User: A glutamate sits beside a hydrophobic patch on a helix of my target, a DUF2188 domain-containing protein from unclassified Luteitalea. How does my minibinder meet it?

Target: MVVQQQLPPKLSSRDLVLRQTGQGWRVEDATGRQVCETLSSMAEARLIGRTFAVGRARVWVYRQERWSLLDGD

Starting binder: SVSAKVFDDGKGNVLVKFEKKGDTYVVLFNTKNPKIIKLYKFDKNGYLKLTRIKKGSKKMVKLFMEKPDEAAKKMPI

In silico complex, binder last:
Amino acid sequence: MVVQQQLPPKLSSRDLVLRQTGQGWRVEDATGRQVCETLSSMAEARLIGRTFAVGRARVWVYRQERWSLLDGD
Amino acid sequence: SVSAKVFDDGKGNVLVKFEKKGDTYVVLFNTKNPKIIKLYKFDKNGYLKLTRIKKGSKKMVKLFMEKPDEAAKKMPI
């Protein structure tokens, strides 16, 4: 299911965020802390995010001022 | 022994996660640009740190895809 929203979602403690920035793509934990160096591509960030996601963890994407779930394809 | 797990996005991007000598590593590459292979290591706090950017090859990338355990065993860390 693909859902895009402008308001930030309520993150559970296990969730991850892939955030597009001017310096590239960040992979962040639920507290906003970067869990690896900023990456040059979304494709790399997506794969790395999948290695951190465990069980019920969701991976969120923030880009162009919108939030969506990674597995919304 | 080495047991590797492969994550493939179907667009050429591949991540291989494996344990070696008590540490957990990640190799990241694109099959369309096989000359660049990134090696990451998890630190004790769970941060994934880029430790090396290695020169790769089509042969090395094919080995990771087809025999990931063997490729991970041969990978210098």

Expert: That glutamate, target Glu44, forms a salt bridge with binder Lys38, while the binder's fifth strand hydrogen-bonds to a target loop at Val35 and Glu37. All structures and outcomes here are computed, not measured.

User: In the binder, do threonine in place of Asn13 and phenylalanine in place of Tyr40 help or harm binding?

Expert: They help, in prediction, and this design becomes the baseline. Marginal contacts become packing: Thr13 against target Ala43 and Leu47, Phe40 against target Leu39. Less polar side chains probably suit these nonpolar partners, though neither replacement is isolated.

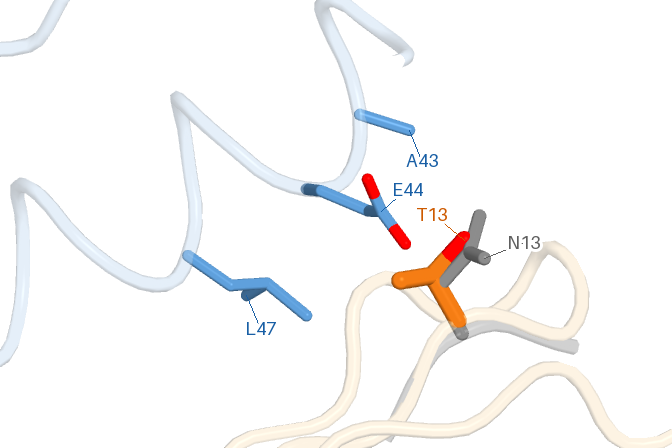
Threonine (orange) in place of Asn13 (gray), with target Ala43, Glu44 and Leu47 (blue). Dashes in these pictures mark polar contacts in a single prediction; the description keeps to bonds found in a majority of the models.

User: Do leucine in place of Phe40 and isoleucine in place of Leu48 weaken binding?

Expert: Yes, predicted binding is far weaker. Binder position 40 shifts from target Leu39 to Cys36, and position 48 loses its backbone hydrogen bonds to target Val35 and Glu37, suggesting disrupted strand pairing.

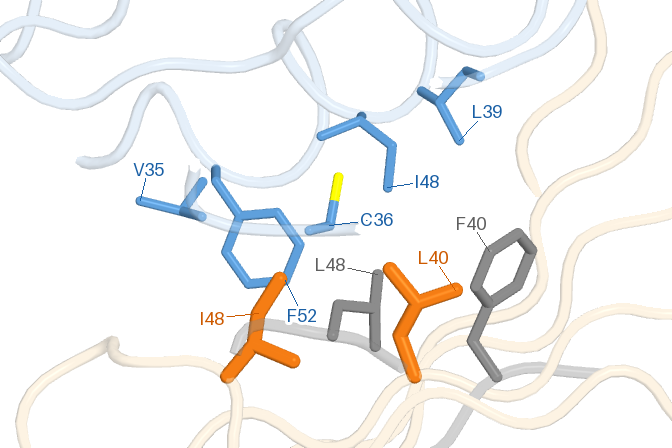
Leucine in place of Phe40 and isoleucine in place of Leu48, with target Cys36 and Leu39.

User: With phenylalanine in place of Asp9 and tyrosine in place of Phe42, does it bind less well?

Expert: Yes, far less well in prediction, with no reliable pose to explain why. In the baseline, loop residue Asp9 only grazes the target helix, while Phe42 rests against target Phe52.

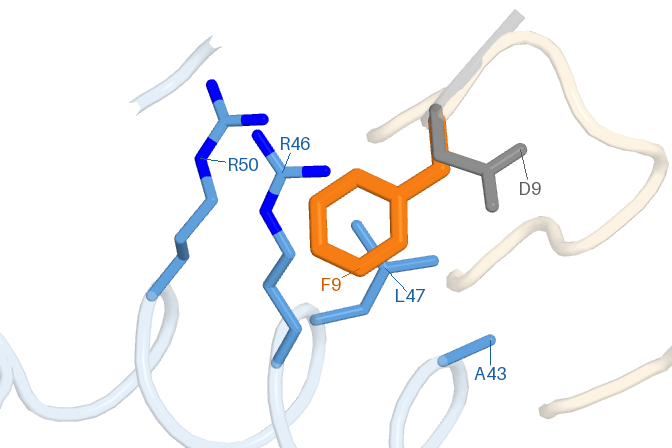
Phenylalanine in place of Asp9, overlaid on the baseline pose, with target Ala43 and Leu47.

User: Imagine phenylalanine in place of Asp9 with isoleucine in place of Leu48. How would affinity compare?

Expert: Predicted affinity is far lower, and the pose is uncertain. Disturbing Leu48's pairing with the target loop may contribute.

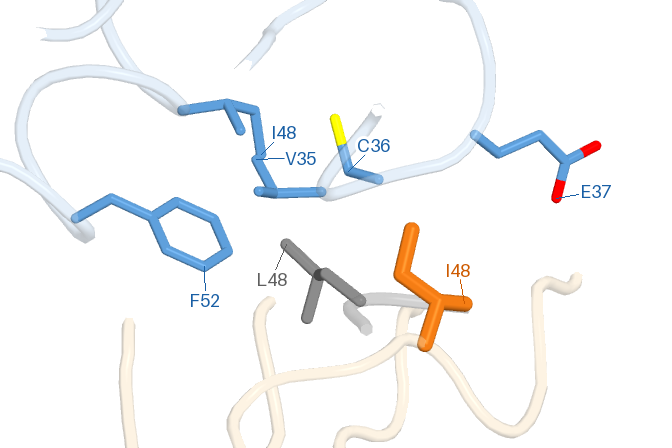
Isoleucine in place of Leu48, overlaid on the baseline pose, with target Val35 and Glu37.

User: Would skipping glycine in place of Phe7 with histidine in place of Lys38 mean missing a better binder?

Expert: No, predicted binding falls sharply. No dependable pose emerges, but glycine lacks the ring that meets target Arg50, and a shorter, mostly neutral histidine probably cannot sustain the bridge to target Glu44.

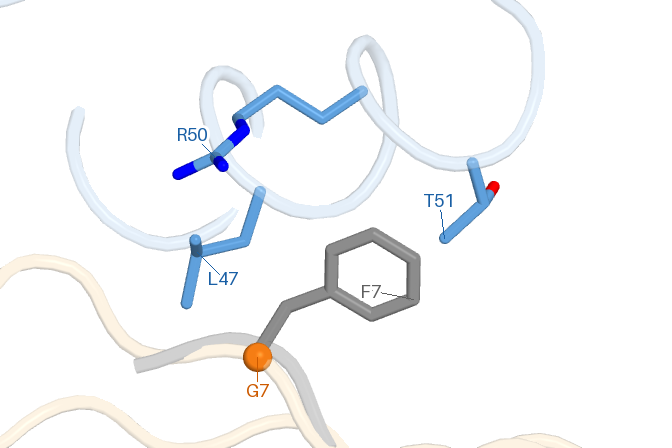
Glycine in place of Phe7, overlaid on the baseline pose, with target Arg50 and Thr51.

User: Should tyrosine in place of both Leu15 and Phe42 enhance or reduce affinity?

Expert: A large reduction is expected, with the pose unresolved. Leu15 nestles against target Leu47, Ile48 and Thr51, and Phe42 against target Phe52, where added bulk and hydroxyls may fit poorly.

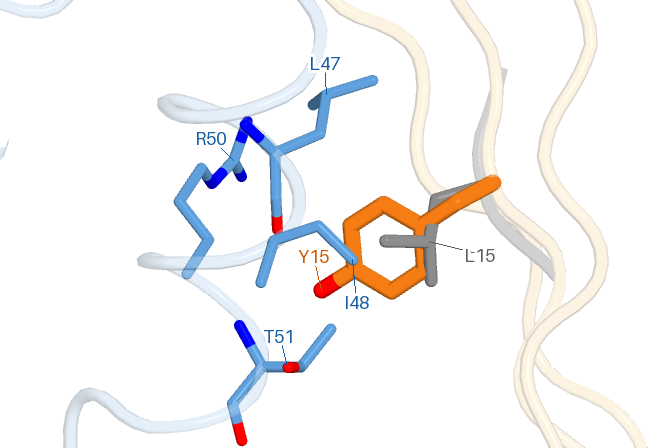
Tyrosine in place of Leu15, overlaid on the baseline pose, with target Leu47, Ile48 and Thr51.

User: Do lysine in place of Asp23 and leucine in place of Tyr47 help or harm?

Expert: They help, by prediction, and both enter the baseline. Binder Leu47 still covers target Gln34, Val35 and Cys36 but loses tyrosine's hydrogen bond to Glu37. Lys23 makes no lasting contact, while binder Lys17 and Val26 now reach target Phe52. Either replacement could be responsible.

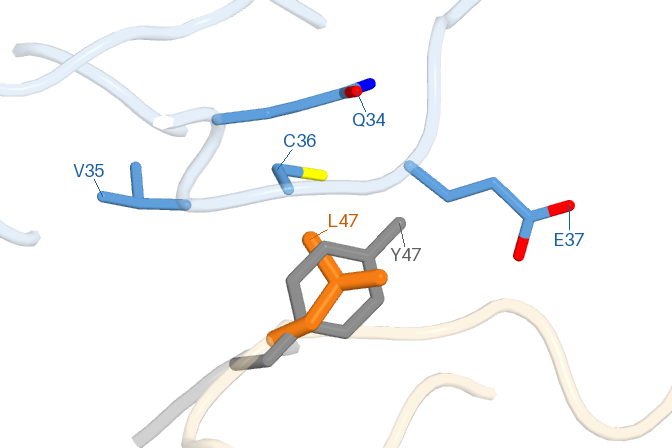
Leucine in place of Tyr47, with target Gln34 through Glu37.

User: Do glutamine in place of Phe7 and tyrosine in place of Leu48 make a weaker binder?

Expert: Yes, weaker as modelled. Gln7 trades packing for a hydrogen bond at target Thr51. Tyr48 reaches target Phe52 but loses the backbone bond to Glu37, possibly loosening the strand.

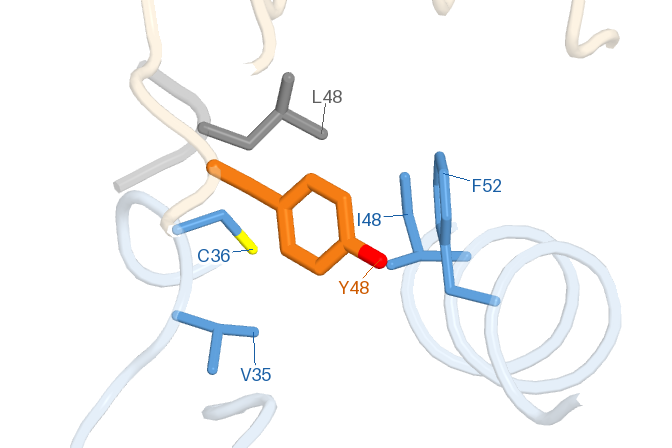
Tyrosine in place of Leu48, with target Val35 and Phe52.

User: With glutamate in place of Lys38 and phenylalanine in place of Lys49, is binding poorer?

Expert: Yes, far poorer in prediction, without a trustworthy pose. Lys49 only brushes target Glu37, but Lys38 bridges to target Glu44, which another glutamate would probably repel.

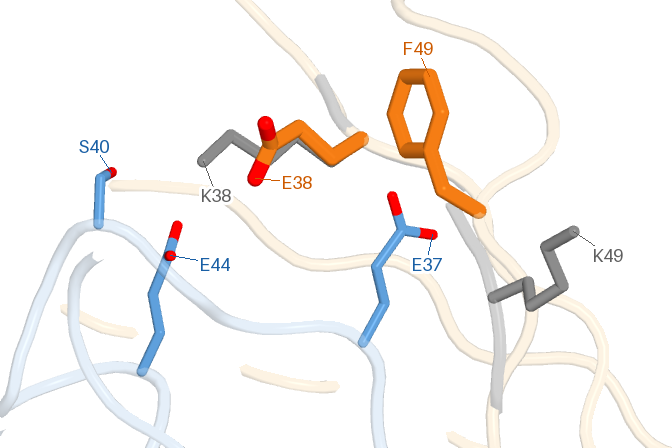
Glutamate in place of Lys38 and phenylalanine in place of Lys49, overlaid on the baseline pose, with target Glu37 and Glu44.

User: Picture methionine in place of Val14 and asparagine in place of Leu28. How does affinity compare?

Expert: Computed affinity is far lower, with no settled pose. Val14 hardly meets the target, whereas Leu28 lies against target Glu44 and Ile48, packing that polar asparagine may not supply.

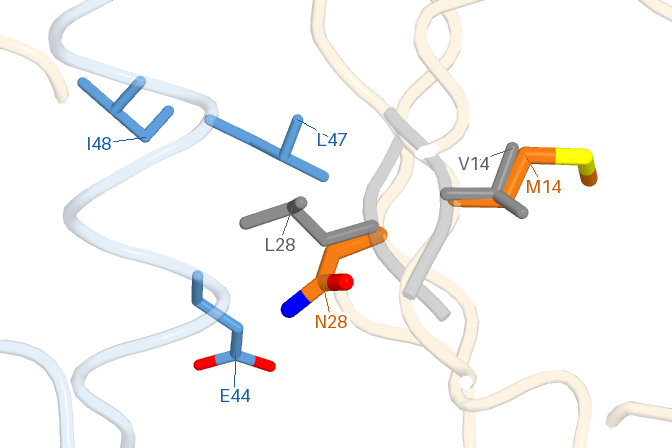
Methionine in place of Val14 and asparagine in place of Leu28, overlaid on the baseline pose, with target Glu44, Leu47 and Ile48.

User: I'm tempted to drop methionine in place of Phe40 with lysine in place of Leu48. Would I miss an improvement?

Expert: No, predicted binding declines steeply. Met40 moves from target Leu39 to Ile48. Lys48 gains a salt bridge to target Glu37 but loses both backbone bonds, apparently a poor exchange, and binder Leu47 loses its loop contacts.

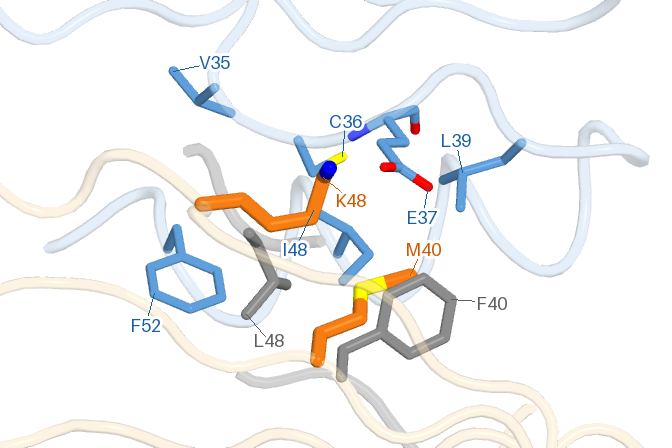
Methionine in place of Phe40 and lysine in place of Leu48, with target Glu37, Leu39 and Ile48.

User: Is isoleucine in place of Leu48, with histidine in place of Lys67, affinity-enhancing or affinity-reducing?

Expert: It is expected to be strongly reducing. Neither side chain at binder position 67 steadily contacts the target, while positions 48 and 50 lose their backbone bonds to its loop. Isoleucine's branching near the backbone may hinder that pairing.

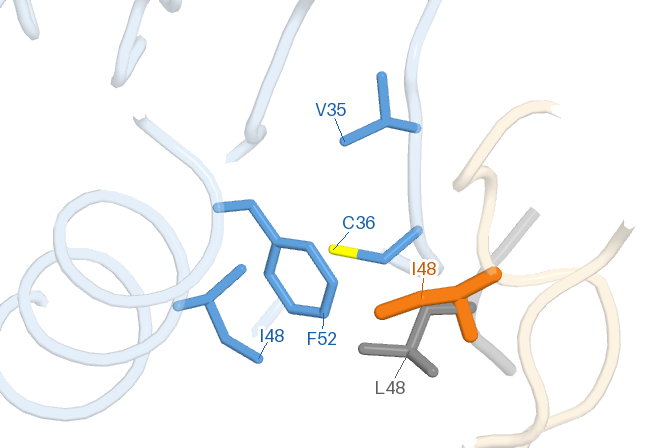
Isoleucine in place of Leu48, with target Val35 and Cys36.

User: Do arginine in place of Lys38 and methionine in place of Leu48 help or harm?

Expert: They harm predicted binding greatly. Yet the bridge to target Glu44 and both backbone bonds survive, and Met48 adds packing against target Ile48 and Phe52. Binder Thr13, Val26 and Leu28 lose some packing, but the contacts don't clearly explain this drop.

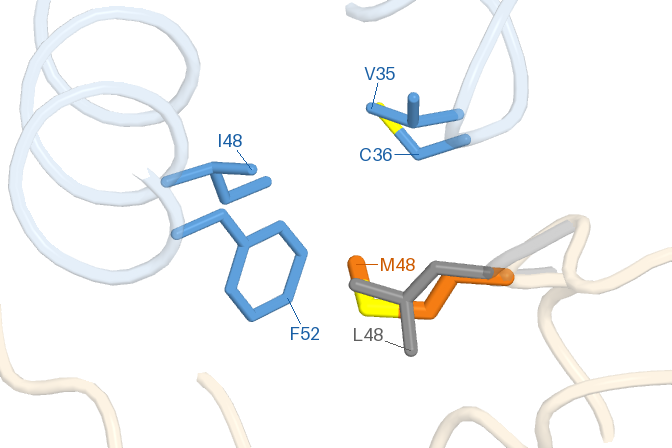
Methionine in place of Leu48, with target Cys36, Ile48 and Phe52.

User: Do glutamate in place of Asn45 and phenylalanine in place of Leu48 weaken binding?

Expert: Yes, modelled binding is much weaker. Binder position 45 still just skims target Arg33. Phe48 and binder Leu50 lose their backbone bonds to the target loop, perhaps because the ring fits poorly.

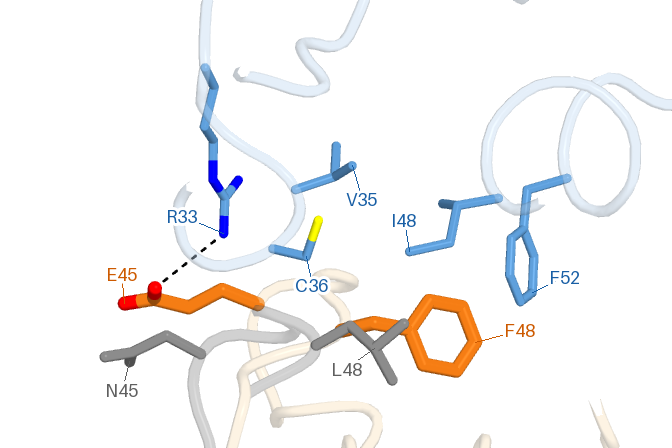
Glutamate in place of Asn45 and phenylalanine in place of Leu48, with target Arg33, Val35 and Cys36.

User: With serine in place of Asp8 and phenylalanine in place of Lys38, does it bind less well?

Expert: Yes, far less well by prediction, leaving the pose uncertain. Asp8 scarcely reaches target Leu47, so losing the charge opposite target Glu44 is a plausible cause.

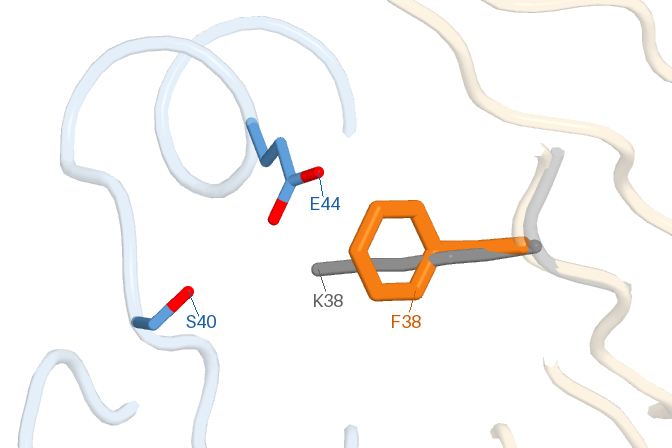
Phenylalanine in place of Lys38, overlaid on the baseline pose, with target Ser40 and Glu44.

User: Imagine isoleucine in place of Phe7 and asparagine in place of Leu50. What happens to affinity?

Expert: Predicted affinity is far lower. In the baseline, Phe7 leans on target Thr51 and Leu50's backbone bonds to target Glu37. Without a reliable new pose, the cause is unclear.

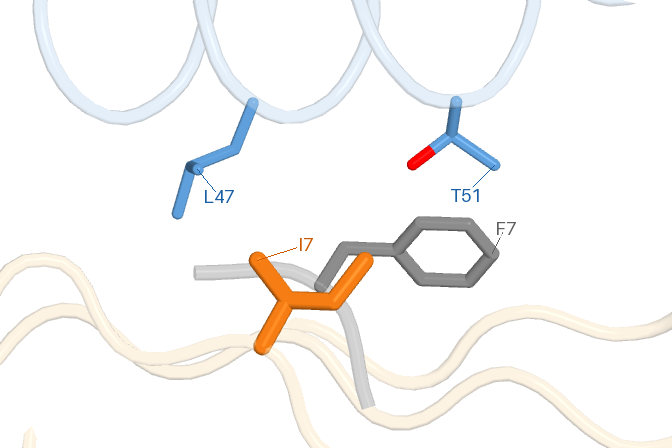
Isoleucine in place of Phe7, with target Leu47 and Thr51.

User: Would dropping alanine in place of Leu15 with isoleucine in place of Val26 mean missing a better binder?

Expert: Yes, keep both, as predicted binding improves. Ala15 retains only target Leu47, while Ile26 on the neighbouring strand takes over target Ile48 and Thr51. Binder Asp8 and Lys17 gain hydrogen bonds to target Arg50 and Thr51, respectively. Redistributing bulk may seat the helix better.

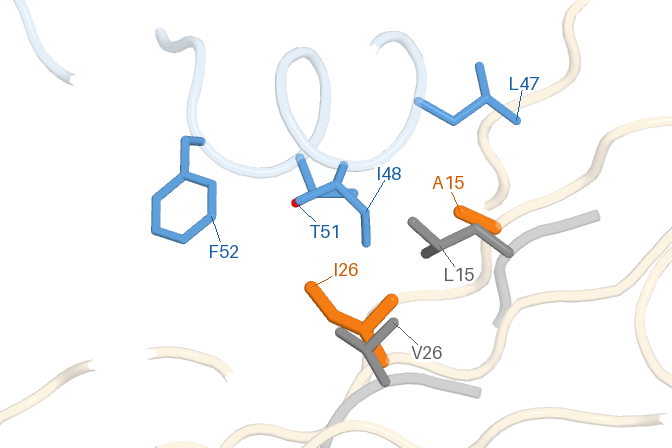
Alanine in place of Leu15 and isoleucine in place of Val26, with target Leu47, Ile48 and Thr51.

User: Which design is best overall, and what does this target want?

Expert: That latest design, predicted to bind far better than the start, with a confidently modelled interface. It carries Thr13, Ala15, Lys23, Ile26, Phe40 and Leu47.

Final binder: SVSAKVFDDGKGTVAVKFEKKGKTYIVLFNTKNPKIIKLFKFDKNGLLKLTRIKKGSKKMVKLFMEKPDEAAKKMPI

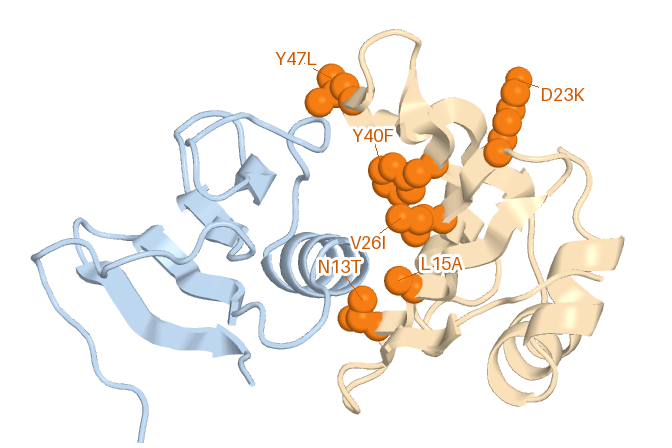
The final complex, target pale blue and binder pale orange, with replaced side chains as orange spheres.

The predictions favor a binder strand paired with target Val35 and Glu37 through the backbones of Leu48 and Leu50, with binder Leu47 packing alongside, and lysine at binder position 38 facing target Glu44. Around these, they favor aromatic Phe7, Phe40 and Phe42, small Thr13 and Ala15, and aliphatic Ile26 and Leu28 on the binder, covering the target's helix and adjoining loop.

They argue against replacing binder Leu48 or Lys38, even conservatively, removing Phe7's ring, or adding polarity at binder positions 28 and 42. Because every replacement comes paired with another, these single-position preferences remain inferences.